Mutating a nanobody against a bacterial UspA domain protein

The target is a bacterial UspA domain protein: MFKRILVPTDLTERTLKALNIALKIAVHDGASITLLHVIETIEDTEEDFSGFYSKLGKAAEKKMNEIIEDFRVNGPAIAKEIIYGKRVREIIRFAAEKEIDLIVLSSHRVDVDNAVQGWGTISYKVGILSQCPVLLVK

The starting nanobody, numbered sequentially rather than by an antibody scheme: QVQLQESGGGLVQAGGSLRLSCAASGSHLINQRIGWYRQAPGKQREFVAISAGDIVEEAGSVKGRFTISRDNAKNTVYLQMNSLEPEDTAVYYCNVLLDGKRYWGQGTQVTVSA

Here is the predicted structure of the unmutated complex.
Amino acid sequence: MFKRILVPTDLTERTLKALNIALKIAVHDGASITLLHVIETIEDTEEDFSGFYSKLGKAAEKKMNEIIEDFRVNGPAIAKEIIYGKRVREIIRFAAEKEIDLIVLSSHRVDVDNAVQGWGTISYKVGILSQCPVLLVK
Amino acid sequence: QVQLQESGGGLVQAGGSLRLSCAASGSHLINQRIGWYRQAPGKQREFVAISAGDIVEEAGSVKGRFTISRDNAKNTVYLQMNSLEPEDTAVYYCNVLLDGKRYWGQGTQVTVSA
């Protein structure tokens, strides 16, 4: 059913839950998985943060390798990608450009009594803006 | 609606130390891009330090003298300023990068006397 699954991550433990679900779907459907981290950049500045972003990229690479190693034994290969920009924009662009047909994304629980607070989250914005199905893992 | 409040500024003699605090409400700072900037009278705002988690970068003019740290339980970022010099006199601002937009505090005055 699905062929190309995207798992955006902030490199926290929530990634493990979303990635595990994506792997189960990928095994069933014979799909590829891409683990994507977006290093959020500061636009509208003349400061040269290239050294800082390089440090962030190296740390992200190391963490993603650790995450992937935990899953490689019994699952399909997981591609990794690190890109730079505005987080929501880059996720949506990547999904369109790579013809992703499912996004599996970690989401925190929303307090029913304070639901307005959840509307600004990355998972909410991706769900609204995505051109493909989005599975929110709670 | 994230709100940032700087504190800890004041008057200090050259060679002294201060610790600035940036407390946030309305959003968690964990893993966010937190920056410190300063603006002296008649000058443009300039970069001081930036962090994301344990990854930090300081401007060359303050490298080795200023250290950025955070207390995630208190949702607060700190700027430890050592070996202060009169040219460090400025209003210090913190900001957080949320979804491509920077949110700024109102600033705290640091004055370093000779």
């Amino acid at each position: 059913m699905f062929k190309r699954i995207l798992v955006p991550t902030d490199l926290t433990e929530r990634t493990l839950k979303a990635l595990n679900i994506a792997l189960k779907i990928a095994v069933h459907d014979g799909a590829s998985i891409t683990l994507l981290h977006v290093i959020e950049t500061i636009e509208d500045t003349e400061e040269d943060f290239s050294g800082f972003y390089s440090k962030l990229g190296k740390a992200a690479e190391k963490k993603m390798n650790e995450i992937i190693e935990d899953f490689r034994v019994n699952g399909p290969a997981i591609a990794k990608e690190i890109i730079y920009g505005k987080r929501v924009r880059e996720i949506i662009r990547f999904a369109a450009e790579k013809e992703i047909d499912l996004i599996v994304l970690s989401s925190h629980r929303v307090d029913v009594d304070n639901a307005v607070q959840g509307w600004g989250t990355i998972s909410y914005k991706v769900g609204i803006l995505s051109q493909c199905p989005v599975l929110l893992v709670k | 609606q994230v709100q940032l409040q700087e504190s800890g500024g004041g008057l200090v003699q050259a060679g002294g130390s201060l610790r600035l605090s940036c407390a946030a409400s309305g959003s968690h700072l964990i893993n966010q891009r937190i920056g410190w900037y300063r603006q002296a009278p008649g000058k443009q705002r300039e970069f001081v330090a930036i962090s994301a988690g344990d990854i930090v970068e300081e401007a060359g003019s303050v490298k080795g003298r200023f250290t950025i740290s955070r207390d995630n339980a208190k949702n607060t970022v700190y700027l430890q300023m050592n070996s202060l010099e009169p040219e460090d006199t400025a209003v210090y601002y913190c900001n957080v990068l949320l979804d491509g937009k920077r949110y700024w505090g109102q600033g705290t005055q640091v004055t370093v006397s000779a």

All structures and binding effects described here are computed, and none is measured.

1. Problem: In the starting binder, R33 hydrogen-bonds to the backbone of target E40 and rests on target F52 and L56. Binder I55 covers the target helix at F52, K55, L56 and A59, while binder E57 touches F52 and forms a salt bridge with K55. What do R33H, I55L and E57I do together? Solution: Predicted affinity is far lower, and the starting design remains the incumbent. No reliable pose emerges. Lost polar contacts may contribute, but no single mutation can be blamed.

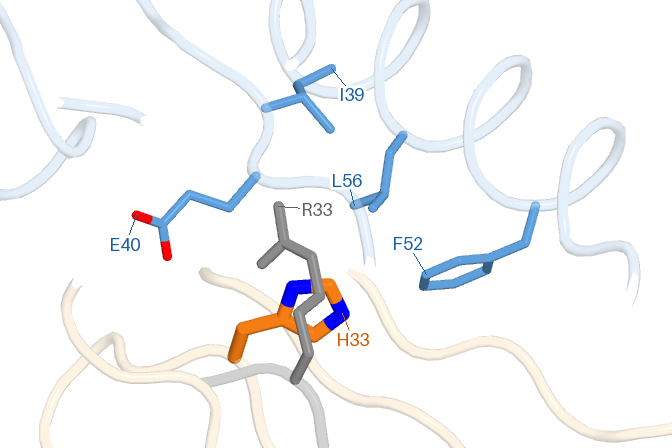
R33H, with the old side chain in gray, the new one in orange, and target I39, E40, F52 and L56 in blue. Throughout, dashed lines are the polar contacts of just the one model drawn; the text follows the consensus of the predictions, so the two can differ.

2. Problem: Binder I50, in CDR2, lies against target F49 and F52, binder A52 grazes target F52 and L56, and binder I55 sits on the same helix. How does a variant with I50L, A52Y and I55D fare? Solution: It is computed to be strongly unfavorable and cannot be placed with confidence. A carboxylate on a hydrophobic surface or crowding by tyrosine could be responsible.

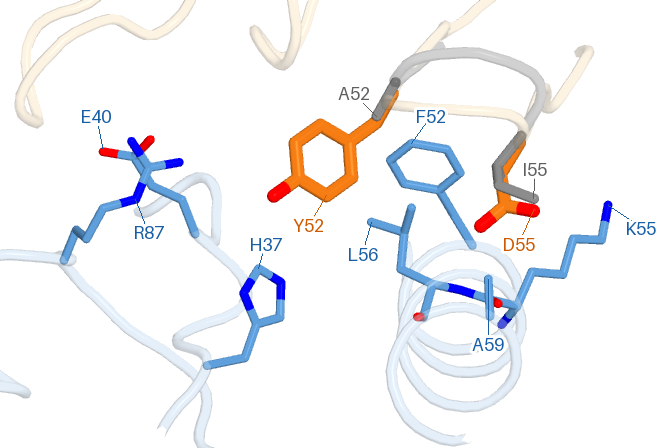
I55D and A52Y, overlaid on the earlier pose near target F52, K55, L56 and A59.

3. Problem: The backbone of binder V56 hydrogen-bonds to target K55, and those of CDR3 residues D99 and G100 bond to target E40. What follows from V56P, D99E and G100A? Solution: The predicted effect is strongly negative, leaving the binding mode uncertain. Adding proline and removing glycine both restrict a backbone, while glutamate moves a charge outward, so any of the three might disturb the fit.

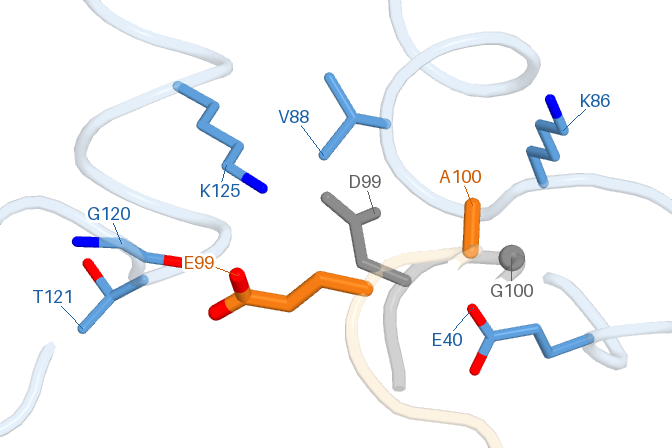
D99E and G100A, superimposed on the earlier pose beside target E40, K86, V88 and K125.

4. Problem: Binder E57 touches target F52 and pairs with target K55. Does shortening it with E57D matter? Solution: Predicted affinity is about the same, so the incumbent stays. Aspartate keeps the F52 contact but loses the salt bridge, which suggests that this charge pair contributes little.

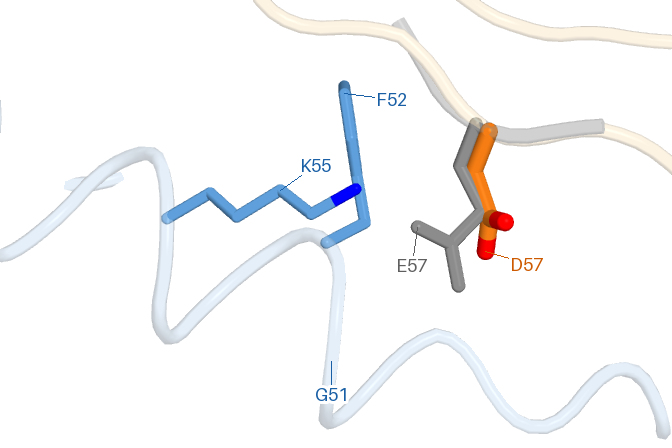
E57D beside target G51, F52 and K55.

5. Problem: Binder R102, in CDR3, leans on target I42. What happens when R102Q removes its charge? Solution: The mutation is computed to be favorable, and this variant becomes the incumbent. Glutamine still touches I42, and a neutral side chain may suit that hydrophobic neighbor better. Elsewhere, binder N31 gains a hydrogen bond to the backbone of target D10, binder R33 switches its bond from target E40 to Y53, and binder A52 settles against target F52. Binder V56 and E57 lose their polar links to target K55, so the cause need not be local.

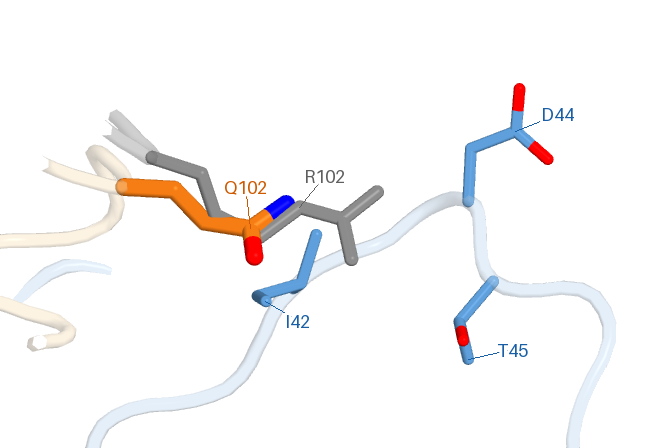
R102Q near target I42, D44 and T45.

6. Problem: Binder G100 now only brushes target E40, T41 and K86. What does G100T bring? Solution: Predicted affinity is much lower. Threonine packs against target K86, while the contact changes that accompanied R102Q are reversed. A plausible reading is that CDR3 needs a backbone shape that glycine adopts more easily than a branched residue.

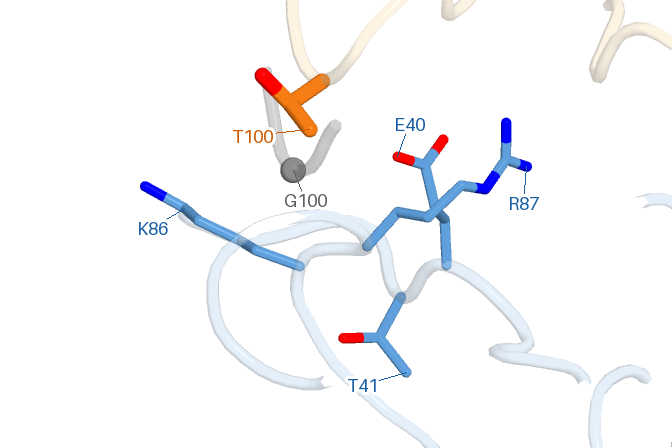
G100T among target E40, T41, K86 and R87.

7. Problem: Binder I55 contacts target F52, K55, L56 and A59. What is the effect of trimming one carbon with I55V? Solution: The predicted effect is neutral, and the incumbent is retained. Valine gives up A59 but keeps the other three contacts, which appear to be sufficient.

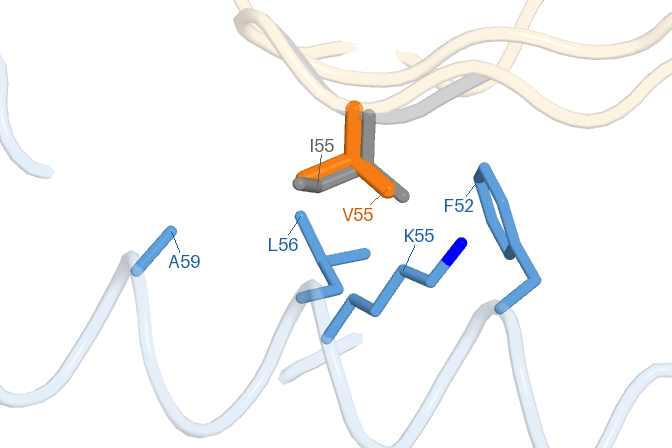
I55V against target F52, K55, L56 and A59.

8. Problem: Binder I30, in CDR1, scarcely reaches target T12. How does the larger ring of I30Y perform? Solution: Predicted affinity hardly moves, and the mutation is not kept. Tyrosine lies against target R14, but this apparently peripheral contact brings no net gain.

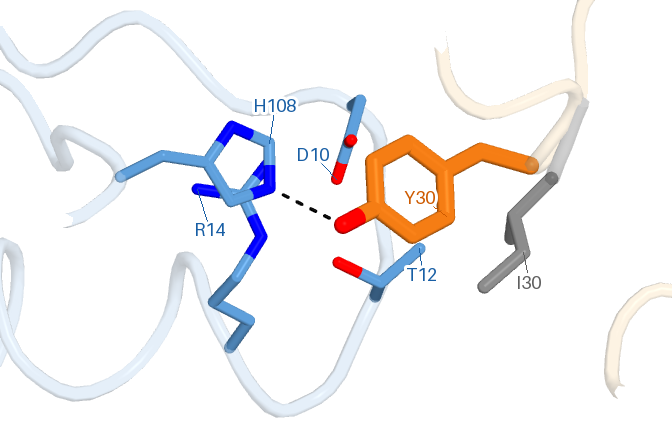
I30Y near target D10, T12, R14 and H108.

9. Problem: In the incumbent, D99 bonds through its backbone to target E40, despite their like charges. It also hydrogen-bonds to the backbones of target R87 and V88, touches V88, and forms a salt bridge with target K125. What does reversing its charge with D99K do? Solution: The predicted effect is large and negative. No dependable pose is found. Lysine cannot accept those hydrogen bonds and would face another positive charge at K125, which probably outweighs any attraction to E40.

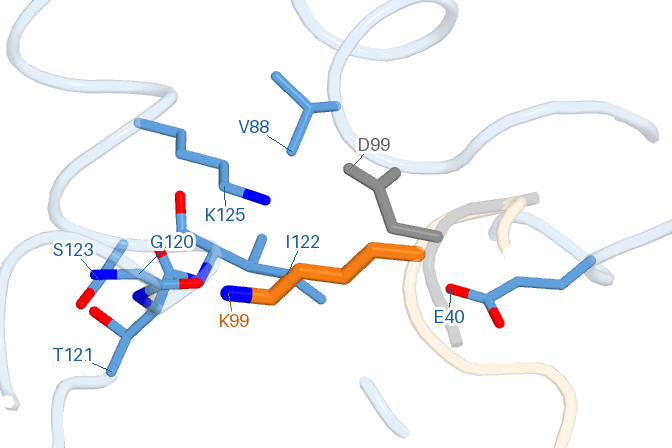
D99K, laid onto the earlier pose near target E40, V88 and K125.

10. Problem: Binder N31 bonds to the backbone of target D10, while binder S51 skims target F52 and binder E57 rests on it. How do N31G, S51N and E57D combine? Solution: Together they are computed to be highly unfavorable, with no trustworthy pose. E57D alone is neutral in the starting design, so suspicion leans toward the other two mutations or the combination.

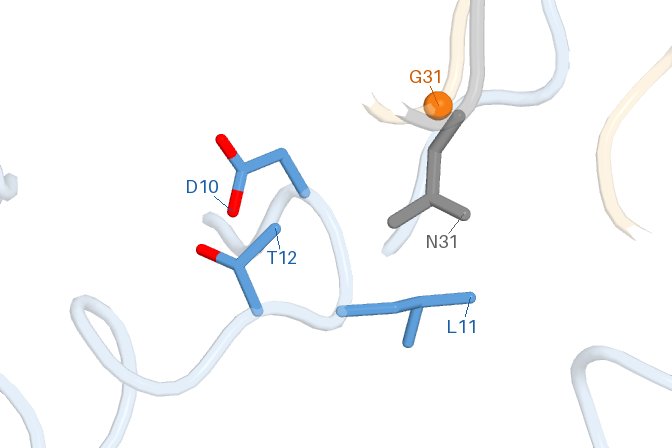
N31G, overlaid on the earlier pose by target D10, L11 and T12.

11. Problem: Binder Q32 makes glancing contact with target E40 and R87. What comes of placing an acid there with Q32D? Solution: Predicted affinity is essentially unchanged, and the incumbent stands. Aspartate forms a salt bridge with R87 but also sits near the negative E40, so attraction and repulsion may cancel.

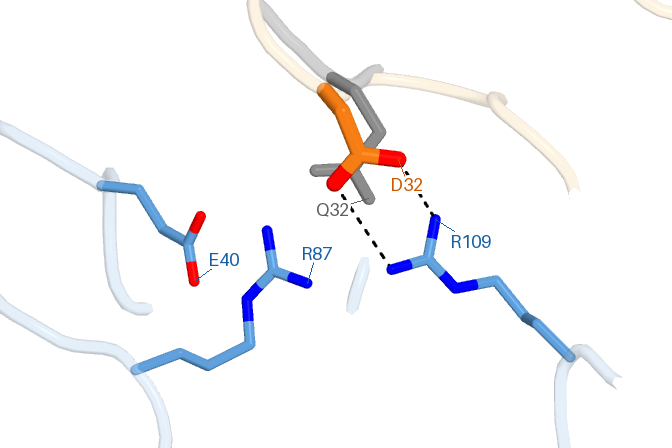
Q32D with target E40, R87 and R109.

12. Problem: Three binder residues touch the target only lightly: S51 at F52, L98 at E40, and G100 at E40, T41 and K86. What results from S51F, L98H and G100D? Solution: Predicted affinity is lower, and the pose shifts. Binder F51 remains marginal and H98 has no lasting contact. Binder D100 hydrogen-bonds with target E40, R87 and V88 and packs against K86, R87 and I122. Its charge lies near E40, however, and binder N31, R33 and A52 lose the contacts gained with R102Q. These costs may outweigh the new bonds, though the mutations cannot be judged separately.

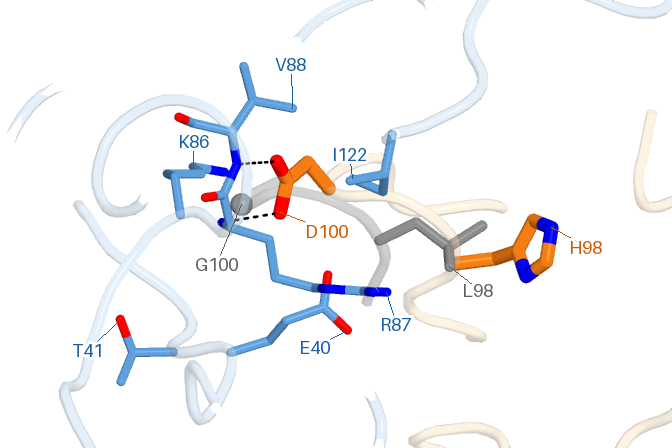
G100D and L98H near target E40, K86, R87, V88 and I122.

13. Problem: Binder R33 touches target F52 and hydrogen-bonds to target Y53. Binder A52 and I55 both rest on target F52 and L56, with I55 also reaching K55 and A59. Where do R33I, A52Q and I55V lead? Solution: Predicted affinity is higher, and all three join R102Q in the new incumbent. Binder I33 packs against target E40 and F52, binder Q52 against L56, and binder V55 against F52, K55 and L56. Binder V56 and E57 regain their links to target K55, while binder N31 and L97 let go of target D10 and T41, respectively. Since I55V alone is neutral, the gain probably involves one or both of the others, perhaps because an uncharged residue at binder position 33 better suits this hydrophobic patch.

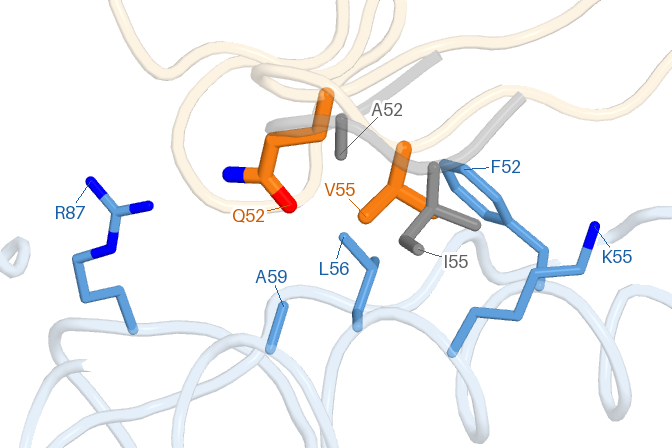
I55V and A52Q against target F52, K55, L56 and A59.

14. Problem: Binder L97, in CDR3, lies on the target loop at E40 and I42. What does L97Y change? Solution: The mutation is computed to be neutral and is not carried forward. Tyrosine keeps both contacts, adds target T41, and hydrogen-bonds to the backbones of T41 and E43. Binder I33 trades target F52 for I42, and binder Q102 loses I42, which may offset the additions.

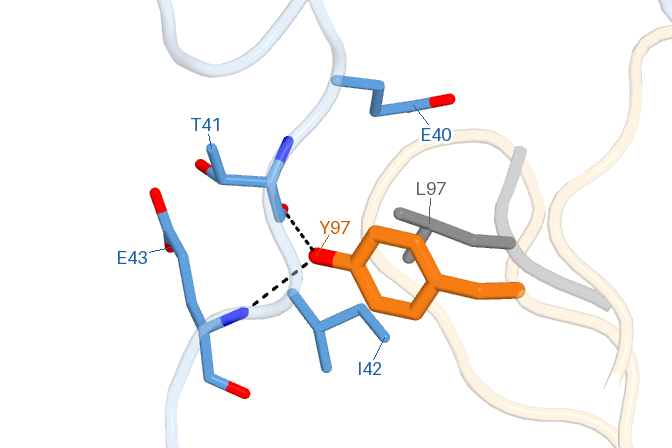
L97Y along target E40, T41, I42 and E43.

15. Problem: Binder G26 has no stable partner, binder I50 touches target F49 and F52, and binder Q102 touches target I42. How does a variant with G26Y, I50M and Q102N compare? Solution: Its predicted affinity is about level with that of the incumbent, which stays. Methionine keeps both phenylalanines and reaches I42, while binder Y26 and N102 make no persistent contact. Preserved hydrophobic packing may explain the tolerance.

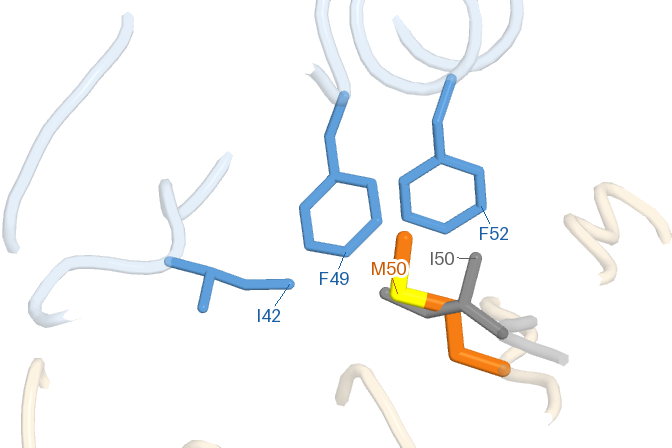
I50M beside target I42, F49 and F52.

16. Problem: Binder L97 still spans target E40 and I42. What if L97V shortens it? Solution: There is little predicted effect, so leucine remains. Valine touches only I42, while backbone hydrogen bonds appear from binder N31 to target R87 and from binder G100 to target E43. Leucine, tyrosine and valine all reach I42, which may be what counts here.

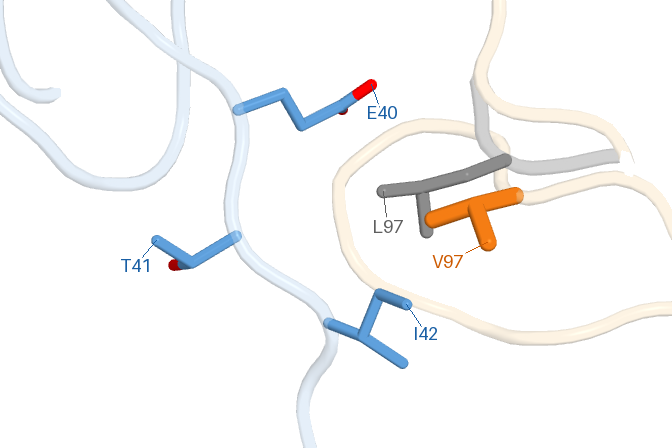
L97V next to target E40, T41 and I42.

17. Problem: Binder I50 sits on target F49 and F52. Binder L98 and G100 graze target E40, with G100 also brushing K86. What do I50P, L98P and G100M produce? Solution: The predicted effect is strongly negative. In a shifted pose, binder P50 still meets both phenylalanines, but P98 and M100 make little or no contact. Binder D99 loses its salt bridge to target K125, and binder F47 and Q102 lose target E47 and I42, respectively. Two new prolines and the loss of glycine plausibly distort the backbone, though their shares are unknown.

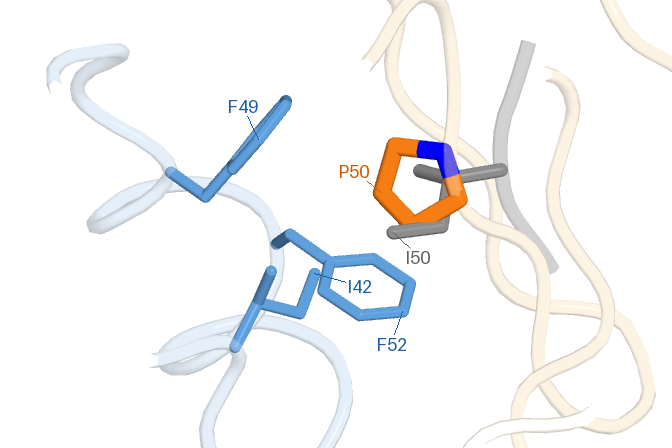
I50P with target I42, F49 and F52.

The best design overall is variant 13, carrying R33I, A52Q, I55V and R102Q: QVQLQESGGGLVQAGGSLRLSCAASGSHLINQIIGWYRQAPGKQREFVAISQGDVVEEAGSVKGRFTISRDNAKNTVYLQMNSLEPEDTAVYYCNVLLDGKQYWGQGTQVTVSA

Its predicted affinity is far higher than that of the starting design, and its interface is modelled with moderate confidence.

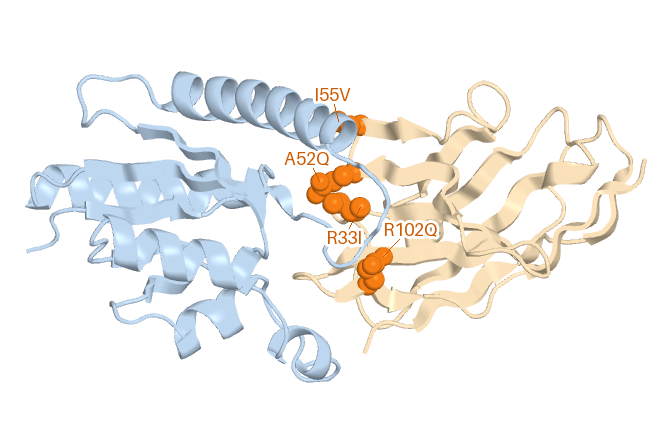
The whole final complex, with the target in pale blue, the binder in pale orange, and side chains that differ from the start as orange spheres.

What does this target want from a binder? The predictions favor largely hydrophobic cover over target F49, F52 and L56, supplied by binder I33, framework F47, I50 and V55, with neutral Q52 alongside. Isoleucine serves as well as valine at binder position 55. Beside target I42, they favor glutamine over arginine at binder position 102 and accept leucine, valine or tyrosine at 97.

For the polar part of the site, the predictions favor binder D99, which meets the backbone of target V88 and the charge of target K125, followed by glycine at 100. The salt bridge from binder E57 appears dispensable, and new contacts from binder positions 30, 32 and 97 bring no computed gain.

The clearest mutations to avoid are D99K and G100T, and every variant that replaces binder G100 has lower predicted affinity. Prolines in CDR2 or CDR3 and an acid at binder position 55 also look risky, although they appear only alongside other mutations.